The target is the DnaK suppressor protein from Nonomuraea glycinis.

Target sequence: MTEMSPSERATIHELLDADRKQTTARVAMLRSDLDEITSSSALTGADDEHDPEGSSTAFERAHAQSLLDQALNHLGELDEAVERLRDGSYGICVKCGNRIPVERLLILPAARTCVLCAPRRR

Starting minibinder: QFLYPLRAKFSKAKASNSDLKYIAEEIIERIEEEIEQAEDGDDHHAEYLFQRAQLYLSRFLLLIKRNS

Predicted complex (target, then binder):
Amino acid sequence: MTEMSPSERATIHELLDADRKQTTARVAMLRSDLDEITSSSALTGADDEHDPEGSSTAFERAHAQSLLDQALNHLGELDEAVERLRDGSYGICVKCGNRIPVERLLILPAARTCVLCAPRRR
Amino acid sequence: QFLYPLRAKFSKAKASNSDLKYIAEEIIERIEEEIEQAEDGDDHHAEYLFQRAQLYLSRFLLLIKRNS
């Protein structure tokens, strides 16, 4: 009710491992995307600022870079969540100090905020 | 909607528990946001999004089972 059971903590650890594995794969995919965009630009001479295709390539690169930055940030959040499990501070909303519902943590184990404090990015 | 079976499962859960309702809505919004950022009709990230949706679905089904 107020504290996670040992079974729930073990489950959370498994979920964090799964999220880390998936996020690592996404990082690799996005790095490959950026490498491909860079290679394509070099082949077409898109480095020329006067080329409209070069402008489109810059947008694609910036978008892929933004996604990569988000994925890398998520890896950091996952590592921080593991640390909170170790030091006993896991499951406390950083904005309001209330307990984050275990139901939220069982799906989003790196969450730092409760449902009401969660950011809506759009 | 691109993930109708997943959305149906989440809708069922939101009827059973108010915290689960908000959590399901957040997950659906996250998936939709990621799909929007991935280019339309682009198979480039399709397998990643499919695997991610399967991951969330499996966790959600476990949660329903625990709360039943």

Every structure and binding effect described here is a computed prediction, not a measurement.

The first design makes four mutations in the binder: L20A, E26R and E36H in helix 2, and Y48F in helix 3. The predicted verdict is that they destabilize binding. Neither this variant nor the starting binder can be placed reliably on the target, so contacts offer no explanation. The starting sequence remains the working design.

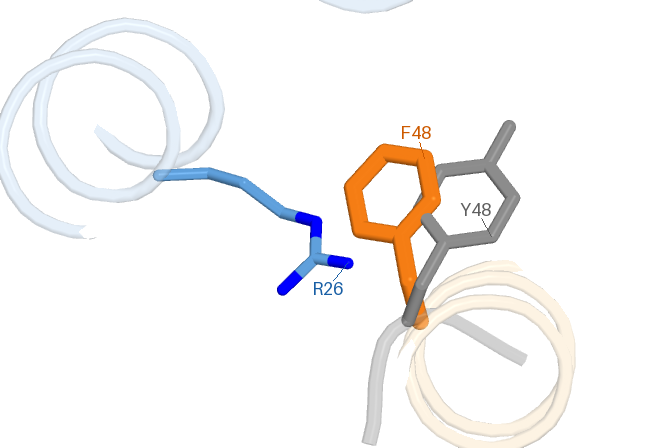
Y48F near target R26, with the old binder overlaid on the new pose; in the close-ups, the old side chain is gray, the new one orange and target residues blue. In every panel, a dashed line is a polar contact in that particular model; the text counts only contacts that most of the models share.

The variant with E26Q, E34I, R59M and R66Q looks like a worse binder than the working design in the predictions. Each mutation removes a charge, but without a settled binding mode we cannot tell which loss matters.

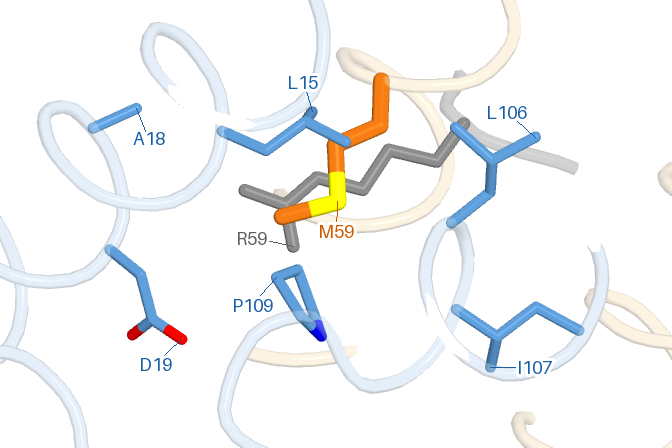
R59M among target residues including L15, D19 and I107.

Against this target, a design combining E26W, Q37S, Y56E and R59W is predicted to be a poorer binder than the working design. Tryptophans on helices 2 and 3 offer plenty of surface to bury, yet no clear docking arrangement emerges.

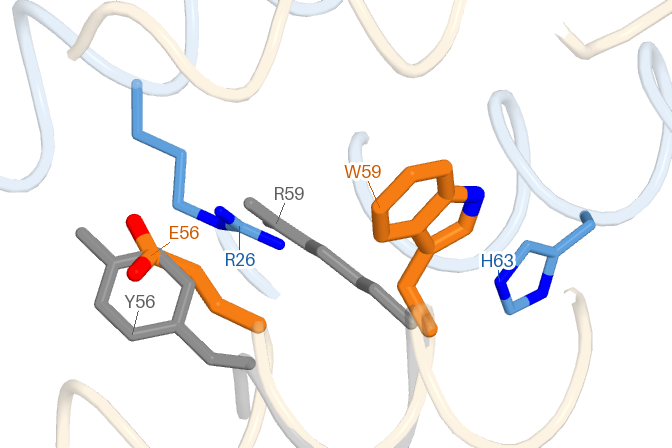
R59W and Y56E with target R26 and H63, the old binder overlaid on the new pose.

Incorporating E33Q is expected to leave affinity about where it is. This helix 2 mutation drops a negative charge while keeping the side chain's shape. The binder's placement stays uncertain, and the change is not kept.

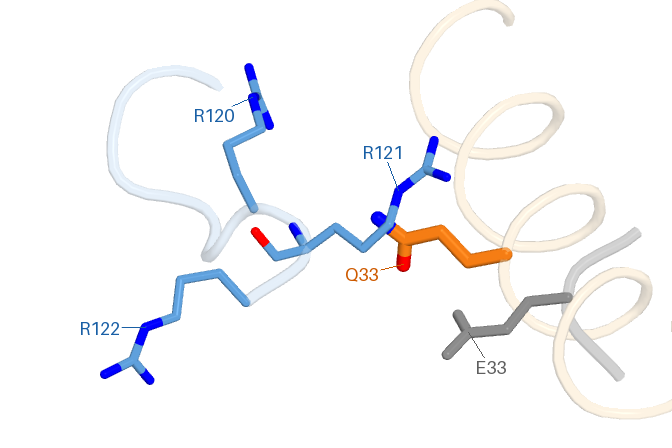
E33Q beside target R120, R121 and R122.

Compared with the working design, the binder carrying E26V, E34Y, Y56Q and R59Y shows a loss of predicted affinity. It adds two aromatic rings and removes another, but there is still no dependable interface to interpret.

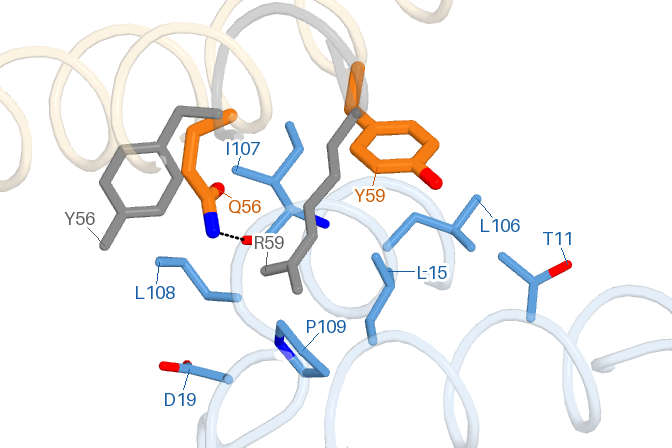
R59Y and Y56Q with target residues including L15, D19, I107 and L108.

Think of R59M on its own as a predicted downgrade to binding. Methionine keeps a long, flexible side chain at this helix 3 position but gives up arginine's charge and hydrogen-bond donors. These may matter, though the docking is too uncertain to name a partner.

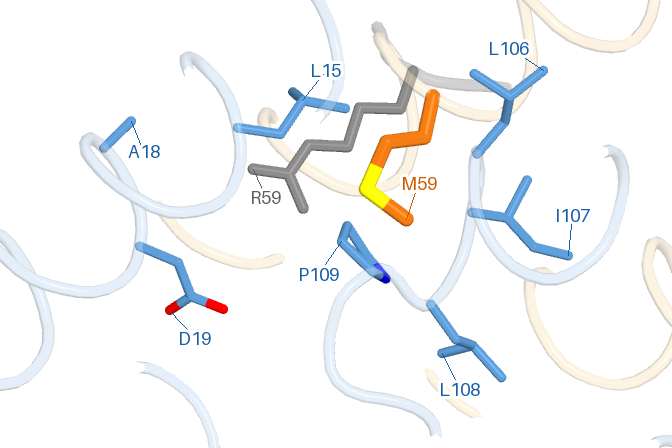
R59M near target L15, D19 and the stretch from L106 to P109.

Next comes R59L, and the computed verdict is that it destabilizes binding. Again there are no trustworthy contacts, but two different hydrophobic replacements have now lost to arginine, suggesting that a greasy side chain alone is not enough here.

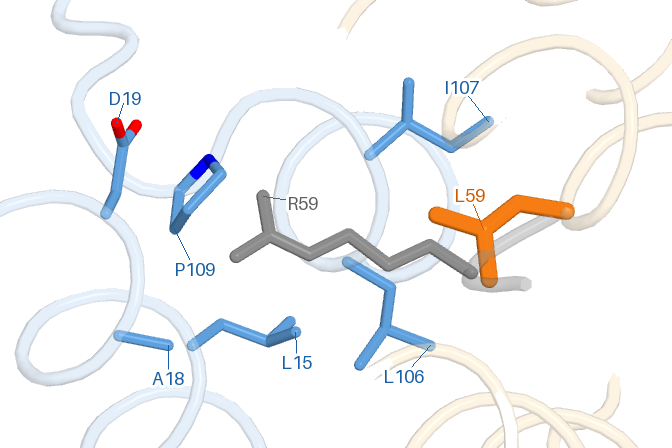
R59L with target residues including L15, D19 and I107.

The D19L variant looks like a better binder than the working design in the predictions. Where the aspartate version had no definite placement, the binder now settles with L19, in helix 2, against target P101, E103 and V115. Leucine plausibly suits the nonpolar proline and valine, while an aspartate there would be costly to bury and repelled by the glutamate. D19L is carried forward.

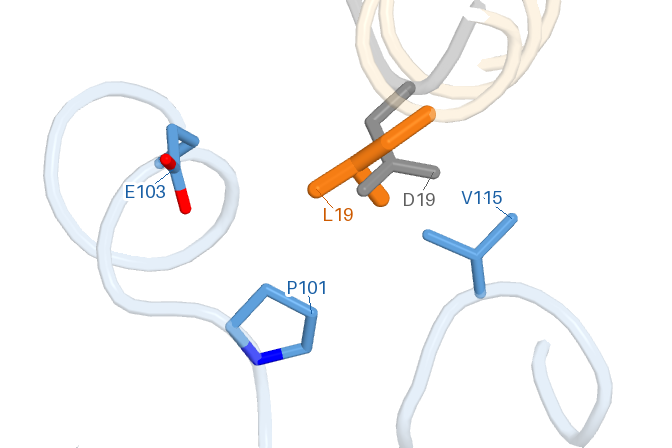
D19L beside target P101, E103 and V115.

A design adding E26D, E29D, E34L and H44S is predicted to be a far better binder than the working design. In helix 2, the shorter D26 keeps the salt bridge to target R104 and shifts its packing from target L108 to V115. Binder position 29 loses its contact with target R121, and position 34 has no lasting contact before or after. In helix 3, H44 lay against target M29, whereas S44 only grazes target R26 and M29.

Elsewhere, binder I23 gains target P101 and V115, and binder I27 gains target L108. Binder L19 lets go of target E103 and V115, and binder Q37 loses a hydrogen bond to target Q70. Better seating of the isoleucines may explain the gain, but no single mutation can take the credit. All four join the working design.

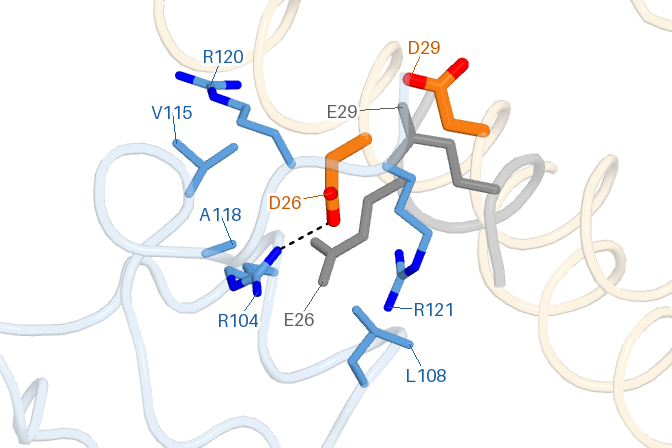
E26D and E29D with target residues including R104, L108, V115 and R121.

Incorporating L19F, R30K, L55F and F60R is expected to reduce affinity sharply. Beforehand, binder L19 touches target P101, binder R30 lies against target L108 and R121 despite nearby positive charges, and binder L55 and F60 meet target D19 and I107, respectively. Afterward, the binder has no reliable placement. Putting a charge against that isoleucine is one plausible cause, though the mutations cannot be separated.

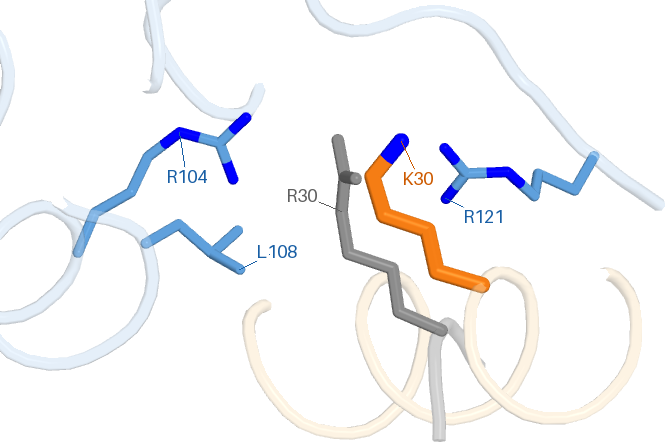
R30K near target R104, L108 and R121, with the variant overlaid on the earlier design's pose.

Compared with the working design, the binder carrying I23T, E33Y, Y56N and R59N shows a large loss of predicted affinity. All four original residues have jobs. Binder I23 nestles among target P101, E103, R104 and V115, binder E33 pairs with target R121, and binder Y56 covers target L108. Binder R59 forms a salt bridge with target D19, while lying along target L15 and I107 and hydrogen-bonding to their backbones.

With all four replaced, the docking becomes uncertain, and the blame cannot be divided. Those polar contacts of R59 do suggest why methionine and leucine were poor substitutes earlier.

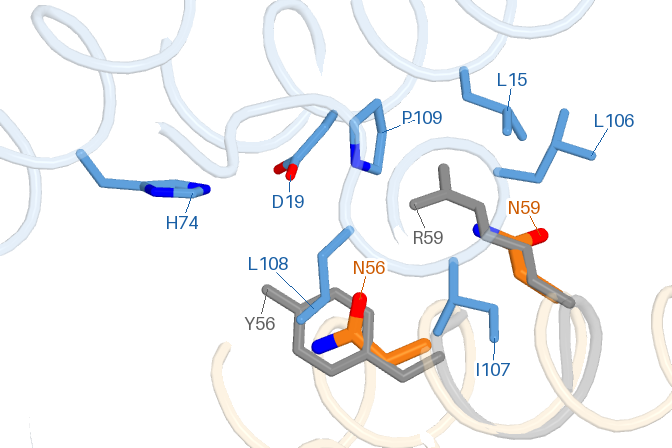
R59N and Y56N with target residues including L15, D19, I107 and L108.

Think of S44F as a neutral mutation for predicted binding. The serine only brushes target R26 and M29, while phenylalanine rests against target D33. Binder Y48 gains contact with target Q22, but binder Q51, R52 and L55 lose interactions with target Q22, H74 and D19, respectively. The gains and losses may cancel, and the serine stays.

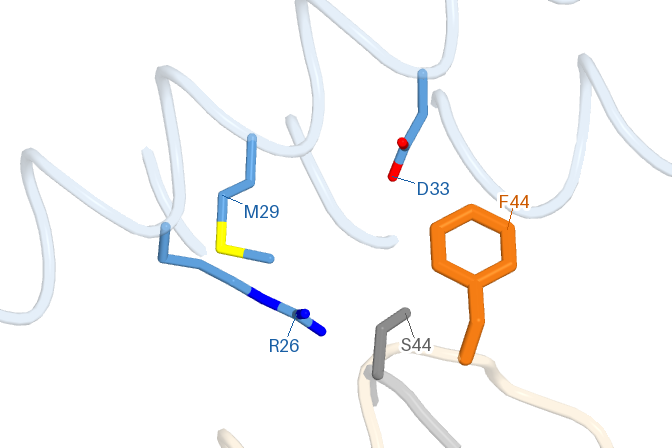
S44F beside target R26, M29 and D33.

For L55N, the computed verdict is that it strongly stabilizes binding. The leucine in helix 3 sat against target D19, a poor match between hydrocarbon and charge. Asparagine instead hydrogen-bonds to target Q22, which probably suits this polar face of the target helix better.

The effects spread. Binder R30 gains a hydrogen bond to the backbone of target P119, and binder D42 gains a salt bridge to target R26, although it also nears the like-charged target D33. Binder L20, I23 and D26 give up some packing. L55N enters the working design.

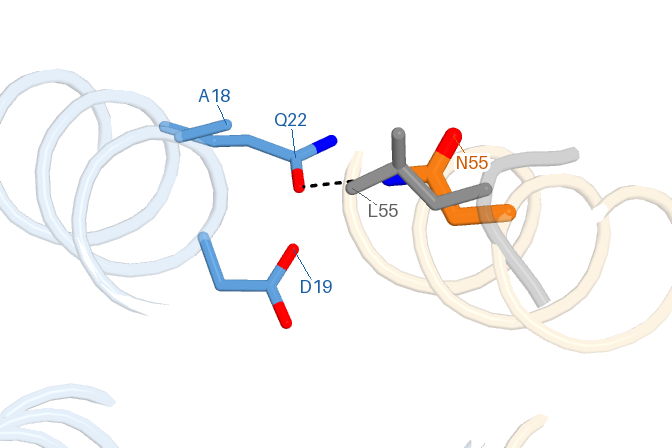
L55N with target A18, D19 and Q22.

The H45S variant looks like a worse binder than the working design in the predictions. The histidine, in helix 3, hydrogen-bonds to target R26 and Q70 and presses against target R26 and L67. Serine keeps only the hydrogen bond to R26, presumably being too short to span the site. Binder R30 and D42 also lose their new hydrogen bond and salt bridge, and extra packing along helix 2 apparently fails to compensate.

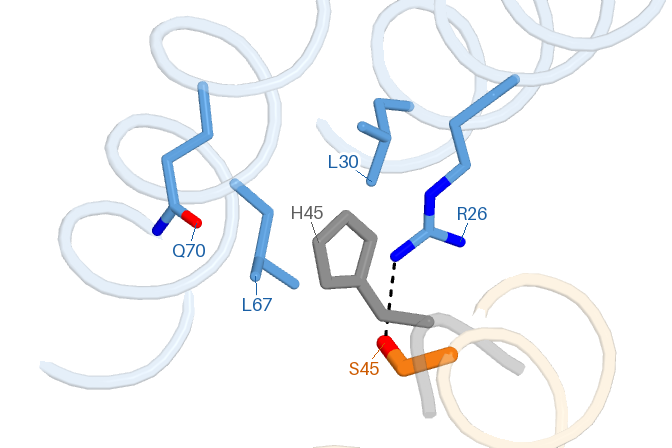
H45S among target R26, L30, L67 and Q70.

A design with E33D, E36P, D40P and R59K is predicted to be a far worse binder than the working design. Binder E33 and E36 had engaged target R121, binder D40 had a backbone hydrogen bond with target H63, and binder R59 held target L15, D19 and I107. The variant has no well-defined binding mode. Two prolines could disrupt helix 2, and lysine cannot reproduce all of arginine's hydrogen bonds, but neither effect is isolated.

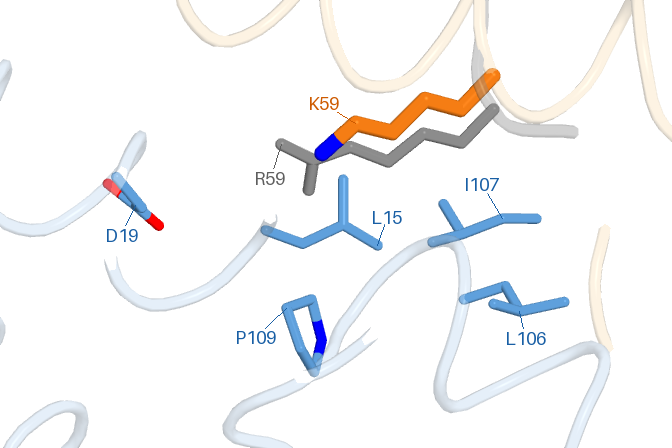
R59K near target residues including L15, D19 and I107.

Incorporating Q37L is not expected to alter affinity appreciably. On helix 2, a glancing contact with target Q70 becomes a firmer one, and binder R30 picks up target L108. Leucine against a polar glutamine probably earns little, and the working design keeps Q37.

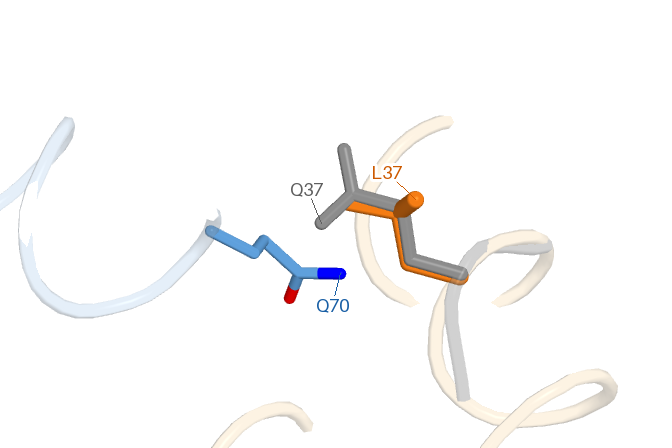
Q37L beside target Q70.

Compared with the working design, the binder carrying I23T alone shows a large loss of predicted affinity. Isoleucine fits against target E103 and R104, whereas the smaller, more polar threonine merely skims target V115. Binder L63 gains contact with target I107, but the salt bridge from binder D42 to target R26 disappears. Even charged residues have hydrocarbon stems, and covering these may be how I23 anchors helix 2.

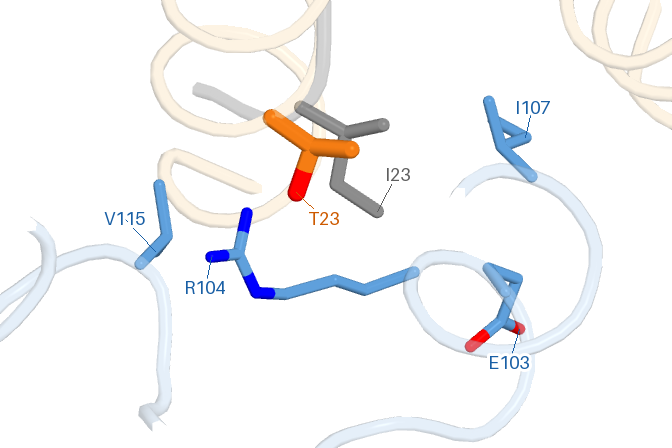
I23T with target E103, R104, I107 and V115.

Think of Q51G as neutral for predicted binding. Both glutamine and glycine make only marginal contact with target Q22, suggesting that this helix 3 side chain contributes little. The mutation is not kept.

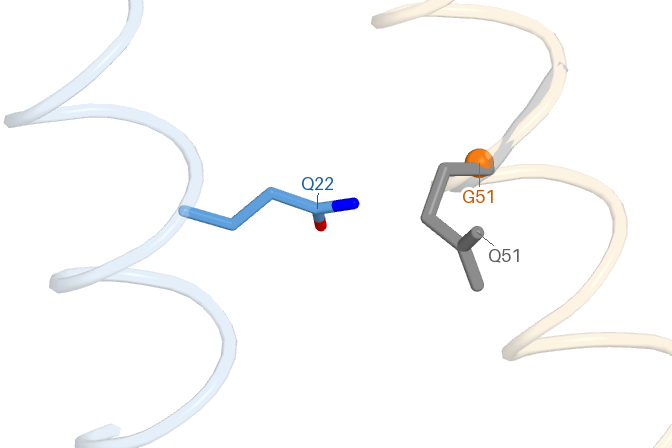
Q51G near target Q22.

The best design overall is the one that added L55N, and it also carries D19L, E26D, E29D, E34L and H44S. It is predicted to bind far better than the starting sequence, with a confidently modelled interface.

Final sequence: QFLYPLRAKFSKAKASNSLLKYIAEDIIDRIEELIEQAEDGDDSHAEYLFQRAQNYLSRFLLLIKRNS

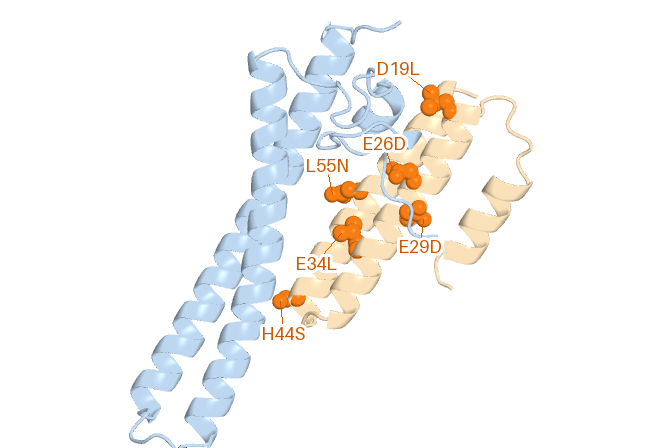
The whole final complex, with the target in pale blue, the binder in pale orange and the side chains that differ from the start as orange spheres.

For this target, the predictions favor a binder whose helix 2 combines nonpolar packing with acidic side chains. Binder L19, Y22, I23 and I27 cover the target patch formed by P101, E103, R104, I107, L108, V115 and L116. Single mutations support leucine over aspartate at 19 and isoleucine over threonine at 23. Along the same helix, binder D26 pairs with target R104, and binder E32 and E36 with target R121.

On helix 3, the predictions favor well-placed hydrogen-bonding groups: histidine at 45 to span target R26 and Q70, asparagine at 55 for target Q22, and arginine at 59 for target D19 and the I107 backbone. The binder's aromatic Y48, Y56 and F60 add packing, though none was mutated alone. Binder positions 37, 44 and 51 tolerate the single substitutions tried without benefiting from them. The changes to avoid are small polar residues at 23 or 45, hydrophobic ones at 55 or 59 and, more tentatively, a charge at 60 or prolines in helix 2.